# Shaping a nanobody against a Streptomyces bacteriocin

The surface this nanobody covers is a stretch of β-strands where aromatic side chains lie among small serines, with charged residues alongside. It belongs to a lactococcin 972 family bacteriocin from Streptomyces.

Target sequence: MRNGVKAALATGAIIMAAATPALADTVSVGGGTWSHDMGANTLWSNYKHPYVQHSSSVHGKYWSFSGCTAKGQWSLASADKDHILPNENKAYWSKDC

Starting nanobody: QVQLQESGGGLVQAGGSLRLSCAASGGTQSFSVMGWFRQAPGKEREFVAASSWSGGSTYYADSVRGRFTISRDNAKNTVYLEMNSLKPEDTAVYYCAAAYFSSENIGRVDDWAFWGQGTQVTVSS

Predicted complex (target, then binder):
């Protein structure tokens, strides 16, 4: 369960997730908290780990990478969705920092 | 922009050796894994080998284990593939690749963010 899976559609939650990750639907993975989804034209991956450096990334029309983030801080990544190849839109979290 | 540039490909007799190099440029040290894939004519691109940035983990396809050795020079952002005991079946275009994380399925091409242009390796019988 170290790597994320392509984000599911959650149109109604998009604004809430983008505004306040702590309020959005999240899952516990790898010892951290992961919020990821897609809206009409964007996808995102936000990940926080309390004890180690971490990162997030997305692959849409292009790759977007948060950088390695200090423990206790949110990694944020977002990109434009690929509407031509919609199965290529994926969100990821990582502790490989 | 990140670019990966392979070198060291060529023609070699079966049983021979080659060393491939791949240098990353474009100003990012964000990759946690670099590695190699290959693609023979008419086949899908397949995983060959990968090395983690921290140097603690190496990964090999079963078809090359014991014959190929991957190494990294992080100061130069370069990964190397030493290929020994080469067989005609190793003939392929070899691609360098880099990823932001170590995937559970290391051979899944969609998880690799950047790719080189490829270098041809031809092993004659």
């Amino acid at each position: 369960m170290r790597n994320g899976v392509k984000a599911a559609l959650a149109t109604g939650a998009i604004i809430m997730a983008a505004a306040t990750p702590a309020l959005a639907d999240t899952v516990s993975v790898g010892g951290g908290t992961w919020s990821h989804d897609m809206g009409a034209n964007t996808l995102w991956s936000n990940y926080k780990h309390p004890y180690v450096q971490h990162s997030s990334s997305v692959h849409g029309k292009y790759w977007s990478f948060s950088g390695c983030t200090a423990k206790g801080q949110w990694s944020l990544a977002s990109a434009d969705k690929d509407h031509i190849l919609p199965n290529e839109n994926k969100a990821y979290w990582s502790k490989d920092c | 922009q990140v670019q990966l540039q392979e070198s060291g490909g060529g023609l070699v007799q079966a049983g021979g050796s080659l060393r491939l190099s791949c240098a990353a440029s474009g100003g990012t040290q964000s990759f946690s894994v670099m590695g190699w894939f290959r693609q023979a004519p008419g086949k899908e691109r397949e995983f060959v080998a990968a090395s983690s940035w921290s140097g603690g983990s190496t990964y090999y396809a079963d078809s090359v284990r014991g014959r190929f050795t991957i190494s990294r020079d992080n100061a130069k952002n370069t990964v190397y593939l030493e290929m020994n005991s080469l067989k005609p079946e190793d003939t392929a275009v070899y691609y360098c690749a880099a990823a932001y994380f170590s995937s559970e399925n290391i051979g899944r091409v969609d998880d690799w963010a950047f790719w080189g242009q490829g270098t041809q390796v031809t092993v004659s019988s």

All structures and effects on binding described here are computed, not measured. Numbering is sequential along each chain and follows no antibody scheme. Residues belong to the nanobody unless marked as the target's. Each mutant is compared with the parent sequence, meaning the best design up to that point.

## 1. Y100E

What happens when a tyrosine in the third binding loop, CDR3, becomes glutamate?

Prediction: Y100E scores far below the parent sequence. Y100 rests against target W63 and F65, whereas the mutant cannot be placed reliably on the target. A charged carboxylate is probably a poor substitute for a broad ring on this aromatic patch.

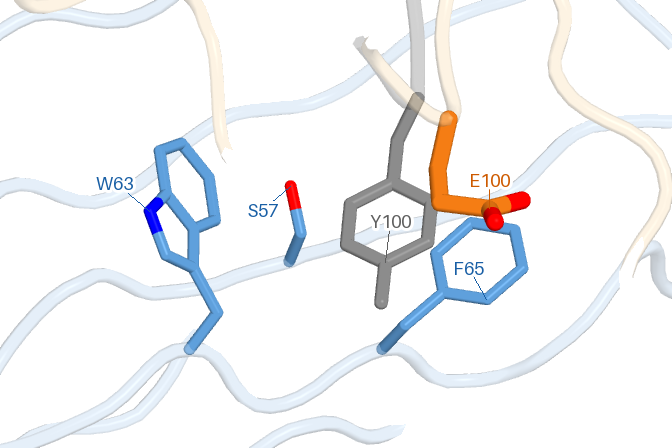
Y100E laid onto the parent pose, with the old side chain gray, the new one orange, and target S57, W63 and F65 blue. Throughout, dashed lines are the polar contacts of just the one model drawn; the text counts only contacts that most of the models share.

## 2. D111H

How does histidine compare with aspartate further along CDR3?

Prediction: D111H is predicted to diminish binding. D111 hydrogen-bonds to target Y92, and with histidine no dependable binding arrangement emerges. The bulkier, mostly neutral ring may be unable to meet the tyrosine as the compact carboxylate does.

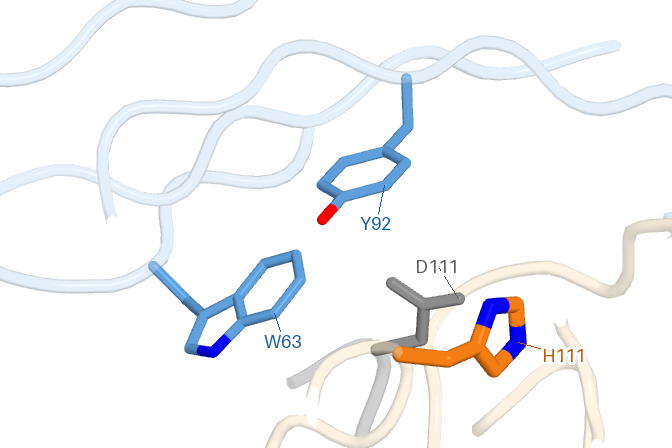
D111H beside target W63 and Y92.

## 3. S103P/R108G/D110N

What follows from adding a proline to CDR3 while removing a positive and a negative charge?

Prediction: S103P/R108G/D110N underperforms badly in silico. In the parent, S103 has no consistent partner, R108 lies against target K90 despite their like charges, and D110 forms a salt bridge with that lysine while sitting near the target's acidic E88. The mutant's position is uncertain. Lost contacts or an altered loop shape could be responsible, and no single replacement can be blamed.

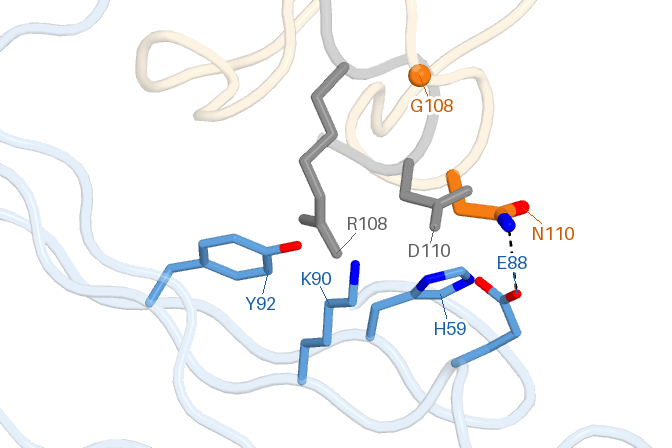
D110N and R108G with target H59, E88, K90 and Y92.

## 4. D111E

What does lengthening the acidic side chain at 111 do?

Prediction: D111E scores below the parent sequence. The charge is preserved, but the model no longer settles on a complex in which to judge the hydrogen bond to target Y92. Together with D111H, this suggests that aspartate's short reach matters and that charge alone is insufficient.

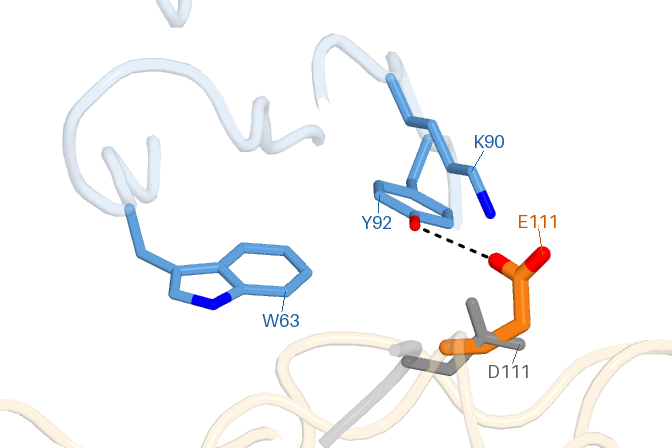
D111E near target W63, K90 and Y92.

## 5. S30T/D110G/A113P

How does a CDR1 threonine combine with a glycine and a proline in CDR3?

Prediction: S30T/D110G/A113P is predicted to boost binding greatly, and becomes the parent sequence. The nanobody shifts, and residue 30 moves from target F65 to target D96. G110 gives up the salt bridge to target K90, escapes the like charge of target E88, and hydrogen-bonds through its backbone to target H59. P113 touches target F65 as well as the target W63 that alanine already reached.

Elsewhere, Q29 gains a hydrogen bond to target S55, and S32 bonds to target S94 and D96. Y100 leaves target W63, F101 leaves target S94, and the S102 backbone loses its bond to target D96. The new seating probably fits better overall, but the credit cannot be divided among the replacements.

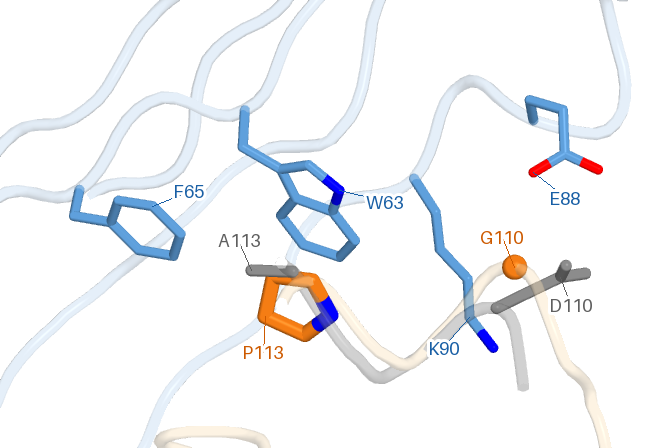
D110G and A113P with target W63, F65, E88 and K90.

## 6. S32N

What is the effect of an amide in place of this CDR1 hydroxyl?

Prediction: S32N is predicted to destabilize the complex severely. S32 sits against target D96 and hydrogen-bonds to it and to target S94. Asparagine can also form hydrogen bonds, yet the mutant finds no convincing placement, suggesting that the site has little room for a longer side chain.

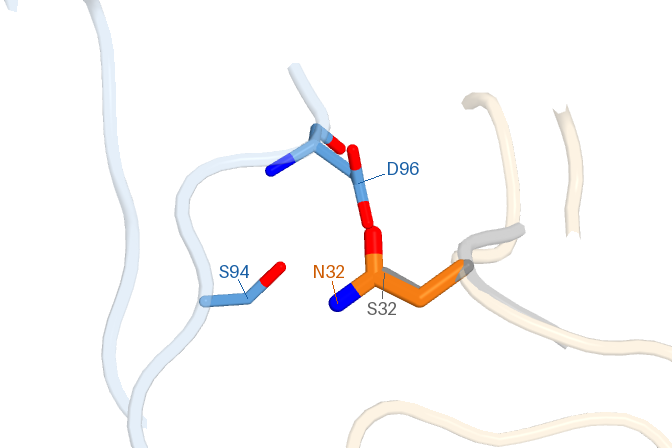
S32N laid onto the parent pose, with target S94 and D96.

## 7. Y100L

How does leucine fare in place of the tyrosine at 100?

Prediction: Y100L scores far below the parent sequence. Leucine retains both the packing against target F65 and the backbone hydrogen bond to target S94, although Q29 loses its bond to target S55. The local contacts do not explain so large a drop. With Y100E, the result hints that this position prefers an aromatic ring.

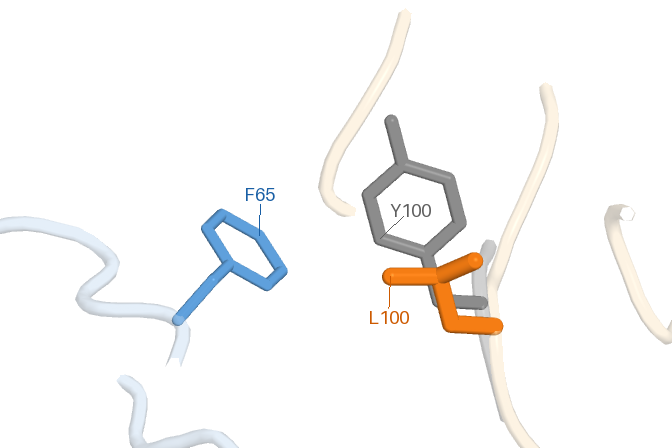
Y100L beside target F65.

## 8. G110Y

What happens when the glycine at 110 acquires a large side chain?

Prediction: G110Y outperforms the parent sequence in silico and is carried forward. The backbone hydrogen bond to target H59 survives, and the ring now lies against target H59 and E88. In CDR2, W53 also gains contact with target D96. Tyrosine probably helps by covering surface that glycine leaves bare.

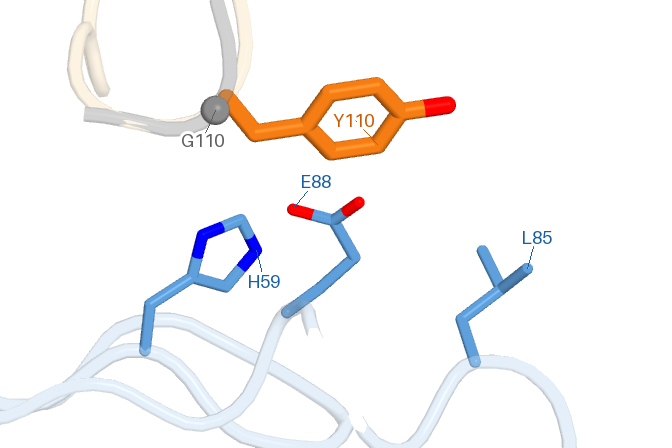
G110Y with target H59, L85 and E88.

## 9. Y110F

What does removing that tyrosine's hydroxyl do?

Prediction: Y110F is predicted to diminish binding sharply. Where Y110 holds against target H59 and E88, the phenylalanine mutant yields no trustworthy complex. A bulky group here may need a polar tip, although no specific bond from the hydroxyl is seen that would explain the loss.

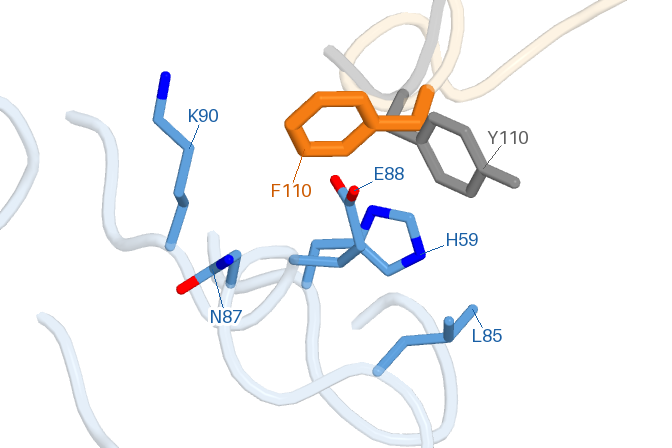
Y110F laid onto the parent pose, with target H59, L85, N87, E88 and K90.

## 10. Q29R/W53R/S54R

How does the interface respond to arginines in CDR1 and CDR2?

Prediction: Q29R/W53R/S54R scores far below the parent sequence. R29 still touches target C68 but loses glutamine's hydrogen bond to target S55 and its contact with target G67. R53 only grazes target D96 and C97, and T30 loses its hold on both. R54 does gain a salt bridge to target D96 and a hydrogen bond to the backbone of target K95. These gains apparently fail to offset the losses, though the individual effects cannot be separated.

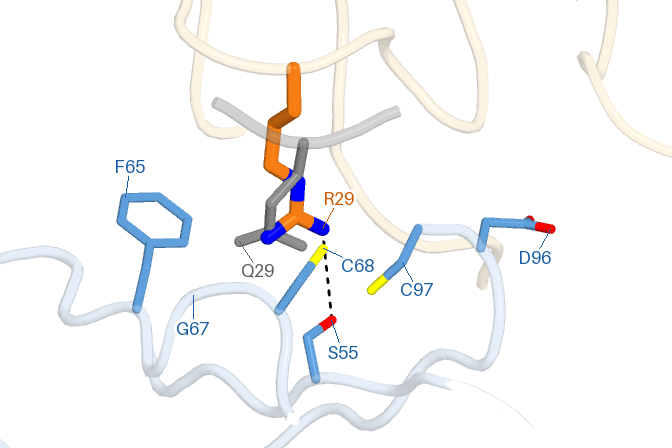
Q29R with target S55, F65, G67, C68, D96 and C97.

## 11. F101H

What does a smaller, more polar ring do at CDR3 position 101?

Prediction: F101H is predicted to stabilize the complex and joins the parent sequence. Histidine stays against target W63 and Y92 while giving up contact with target S57, and R108 gains a hydrogen bond to the backbone of target E88. The smaller ring may let the loop settle more favorably.

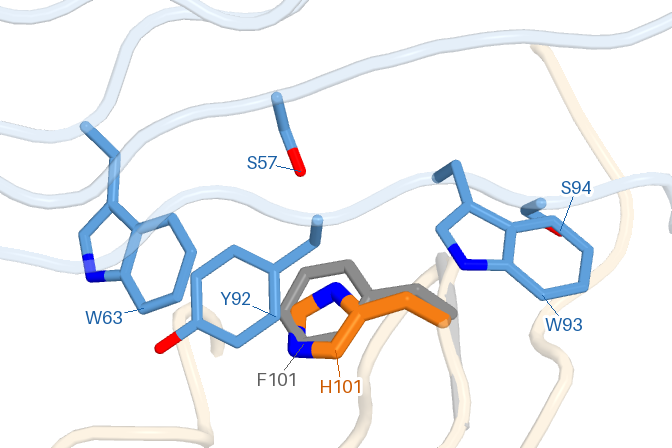
F101H with target S57, W63, Y92, W93 and S94.

## 12. Y110R

How does arginine compare with tyrosine at 110?

Prediction: Y110R scores about level with the parent sequence, so tyrosine stays. Arginine preserves the backbone bond to target H59 and the packing against target H59 and E88. It adds a salt bridge to target D82 and hydrogen bonds to the backbone of target G60 and E88. However, contact with target L85 disappears, as does the bond from R108 to the target E88 backbone. Gains and losses seem to cancel.

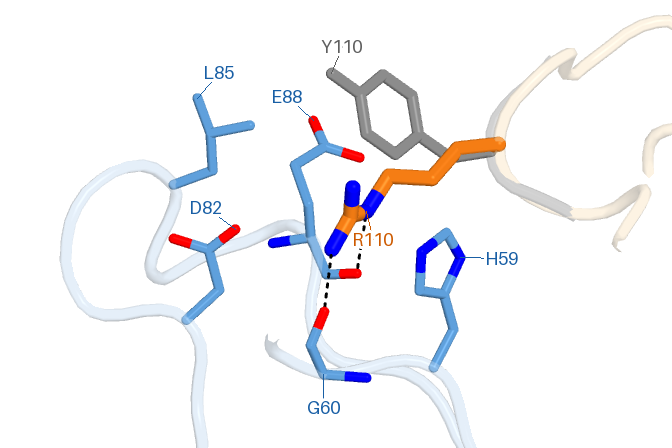
Y110R with target H59, G60, D82, L85 and E88.

## 13. S54V/Y110I/F114K

What comes of branched side chains at 54 and 110 together with lysine at 114?

Prediction: S54V/Y110I/F114K underperforms by a wide margin in silico. In the parent, S54 merely brushes target D96, Y110 covers target H59, L85 and E88, and F114 leans on target F65. The mutant has no well-defined placement. Isoleucine lacks a polar tip and lysine brings charge to an aromatic contact, so either could contribute, but neither is tested alone.

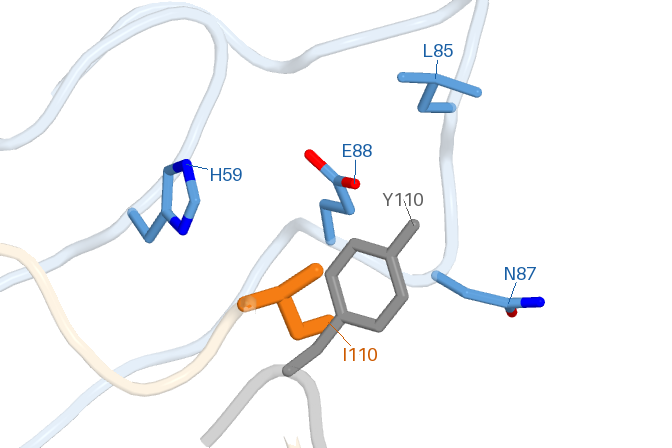
Y110I with target H59, L85, N87 and E88.

## 14. S103M

What does a longer, hydrophobic side chain do at CDR3 position 103?

Prediction: S103M leaves predicted binding essentially unchanged and is not kept. Serine only just reaches target K90, and methionine finds no lasting partner. The salt bridge from E104 to target K90 and the bond from R108 to the target E88 backbone both vanish, suggesting that neither is decisive.

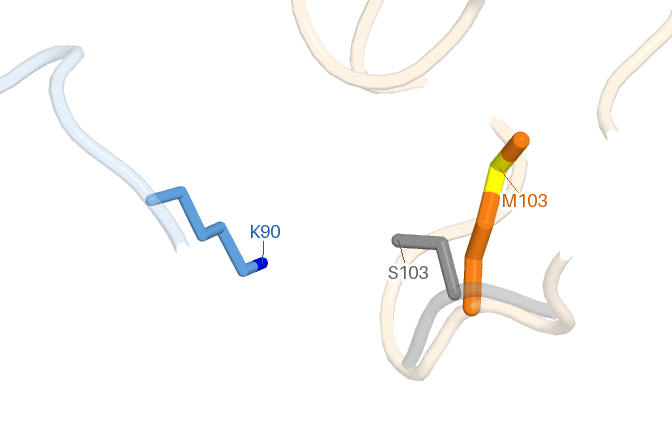
S103M near target K90.

## 15. W53Y

How does tyrosine compare with tryptophan in CDR2?

Prediction: W53Y roughly matches the parent sequence in silico, and tryptophan remains. Either ring rests against target D96, so this contact does not appear to need tryptophan's full size.

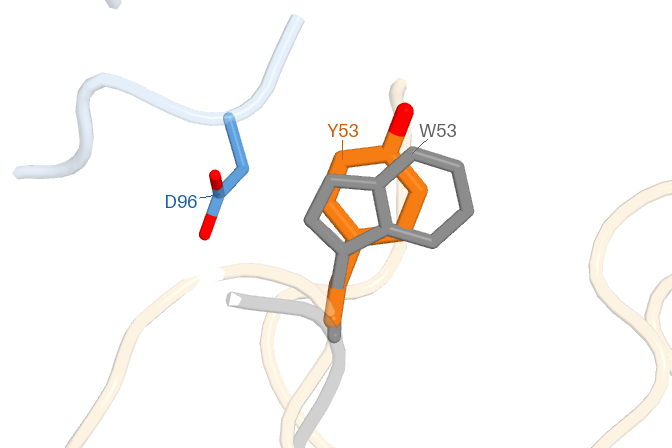
W53Y beside target D96.

## 16. R108V

What happens when valine replaces an arginine that lies between opposite charges?

Prediction: R108V is predicted to destabilize the complex greatly. R108 forms a salt bridge with target E88 and hydrogen-bonds to its backbone, while lying close to the positive target K90. With valine, the binding arrangement becomes uncertain. Arginine's reach and attraction to the glutamate probably outweigh any repulsion from the lysine.

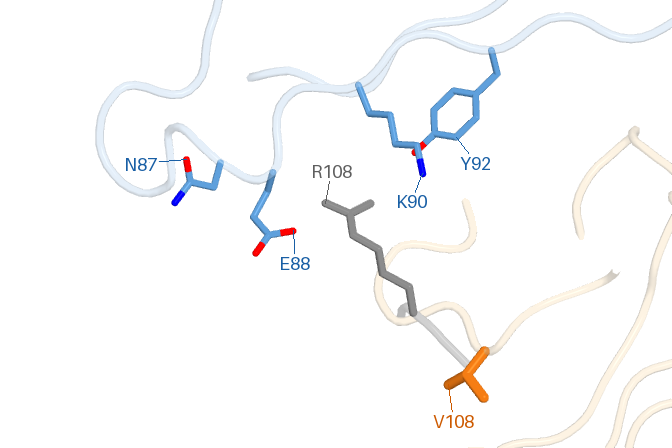
R108V laid onto the parent pose, with target N87, E88, K90 and Y92.

## 17. E104D

What does shortening the acidic side chain at CDR3 position 104 do?

Prediction: E104D scores about the same as the parent sequence, which keeps glutamate. Both acids form a salt bridge with target K90, whose flexible side chain may absorb the difference in length.

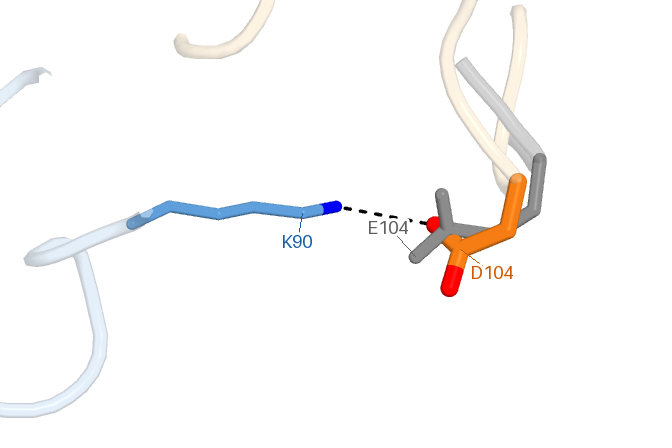
E104D beside target K90.

## The resulting design

The best design overall carries S30T/F101H/D110Y/A113P, with position 110 reaching tyrosine by way of glycine. It scores far above the starting nanobody, and its interface is modelled with confidence.

Final sequence: QVQLQESGGGLVQAGGSLRLSCAASGGTQTFSVMGWFRQAPGKEREFVAASSWSGGSTYYADSVRGRFTISRDNAKNTVYLEMNSLKPEDTAVYYCAAAYHSSENIGRVYDWPFWGQGTQVTVSS

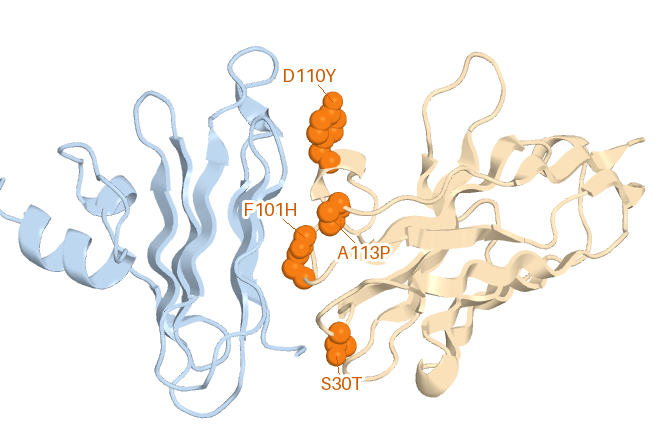
The whole final complex, with the target pale blue, the nanobody pale orange, and side chains that differ from the start as orange spheres.

## What this target wants from a binder

The predictions favor rings in CDR3 over the target's aromatic patch: Y100 and F114 against target F65, H101 against target W63 and Y92, and P113 against target W63 and F65. Nearby, they favor a short acid at 111 for target Y92 and K90, and arginine at 108 for target E88. Position 110 does best with a large, polar-tipped side chain, either tyrosine or arginine, against target H59 and E88.

In CDR1, the favored design uses neutral polar residues. Q29 bonds to target S55, T30 to the backbone of target C97, and the small S32 to target S94 and D96, though only S32 is tested on its own. There is more freedom at 53, which accepts tryptophan or tyrosine, at 103, which accepts serine or methionine, and at 104, which accepts either acid.

The predictions argue against enlarging S32, replacing the ring of Y100 with an acidic or aliphatic group, shortening R108, putting purely hydrophobic bulk at 110, or exchanging D111 for a larger residue. They also disfavor placing arginines at 29, 53 and 54 together, even though this creates a new salt bridge.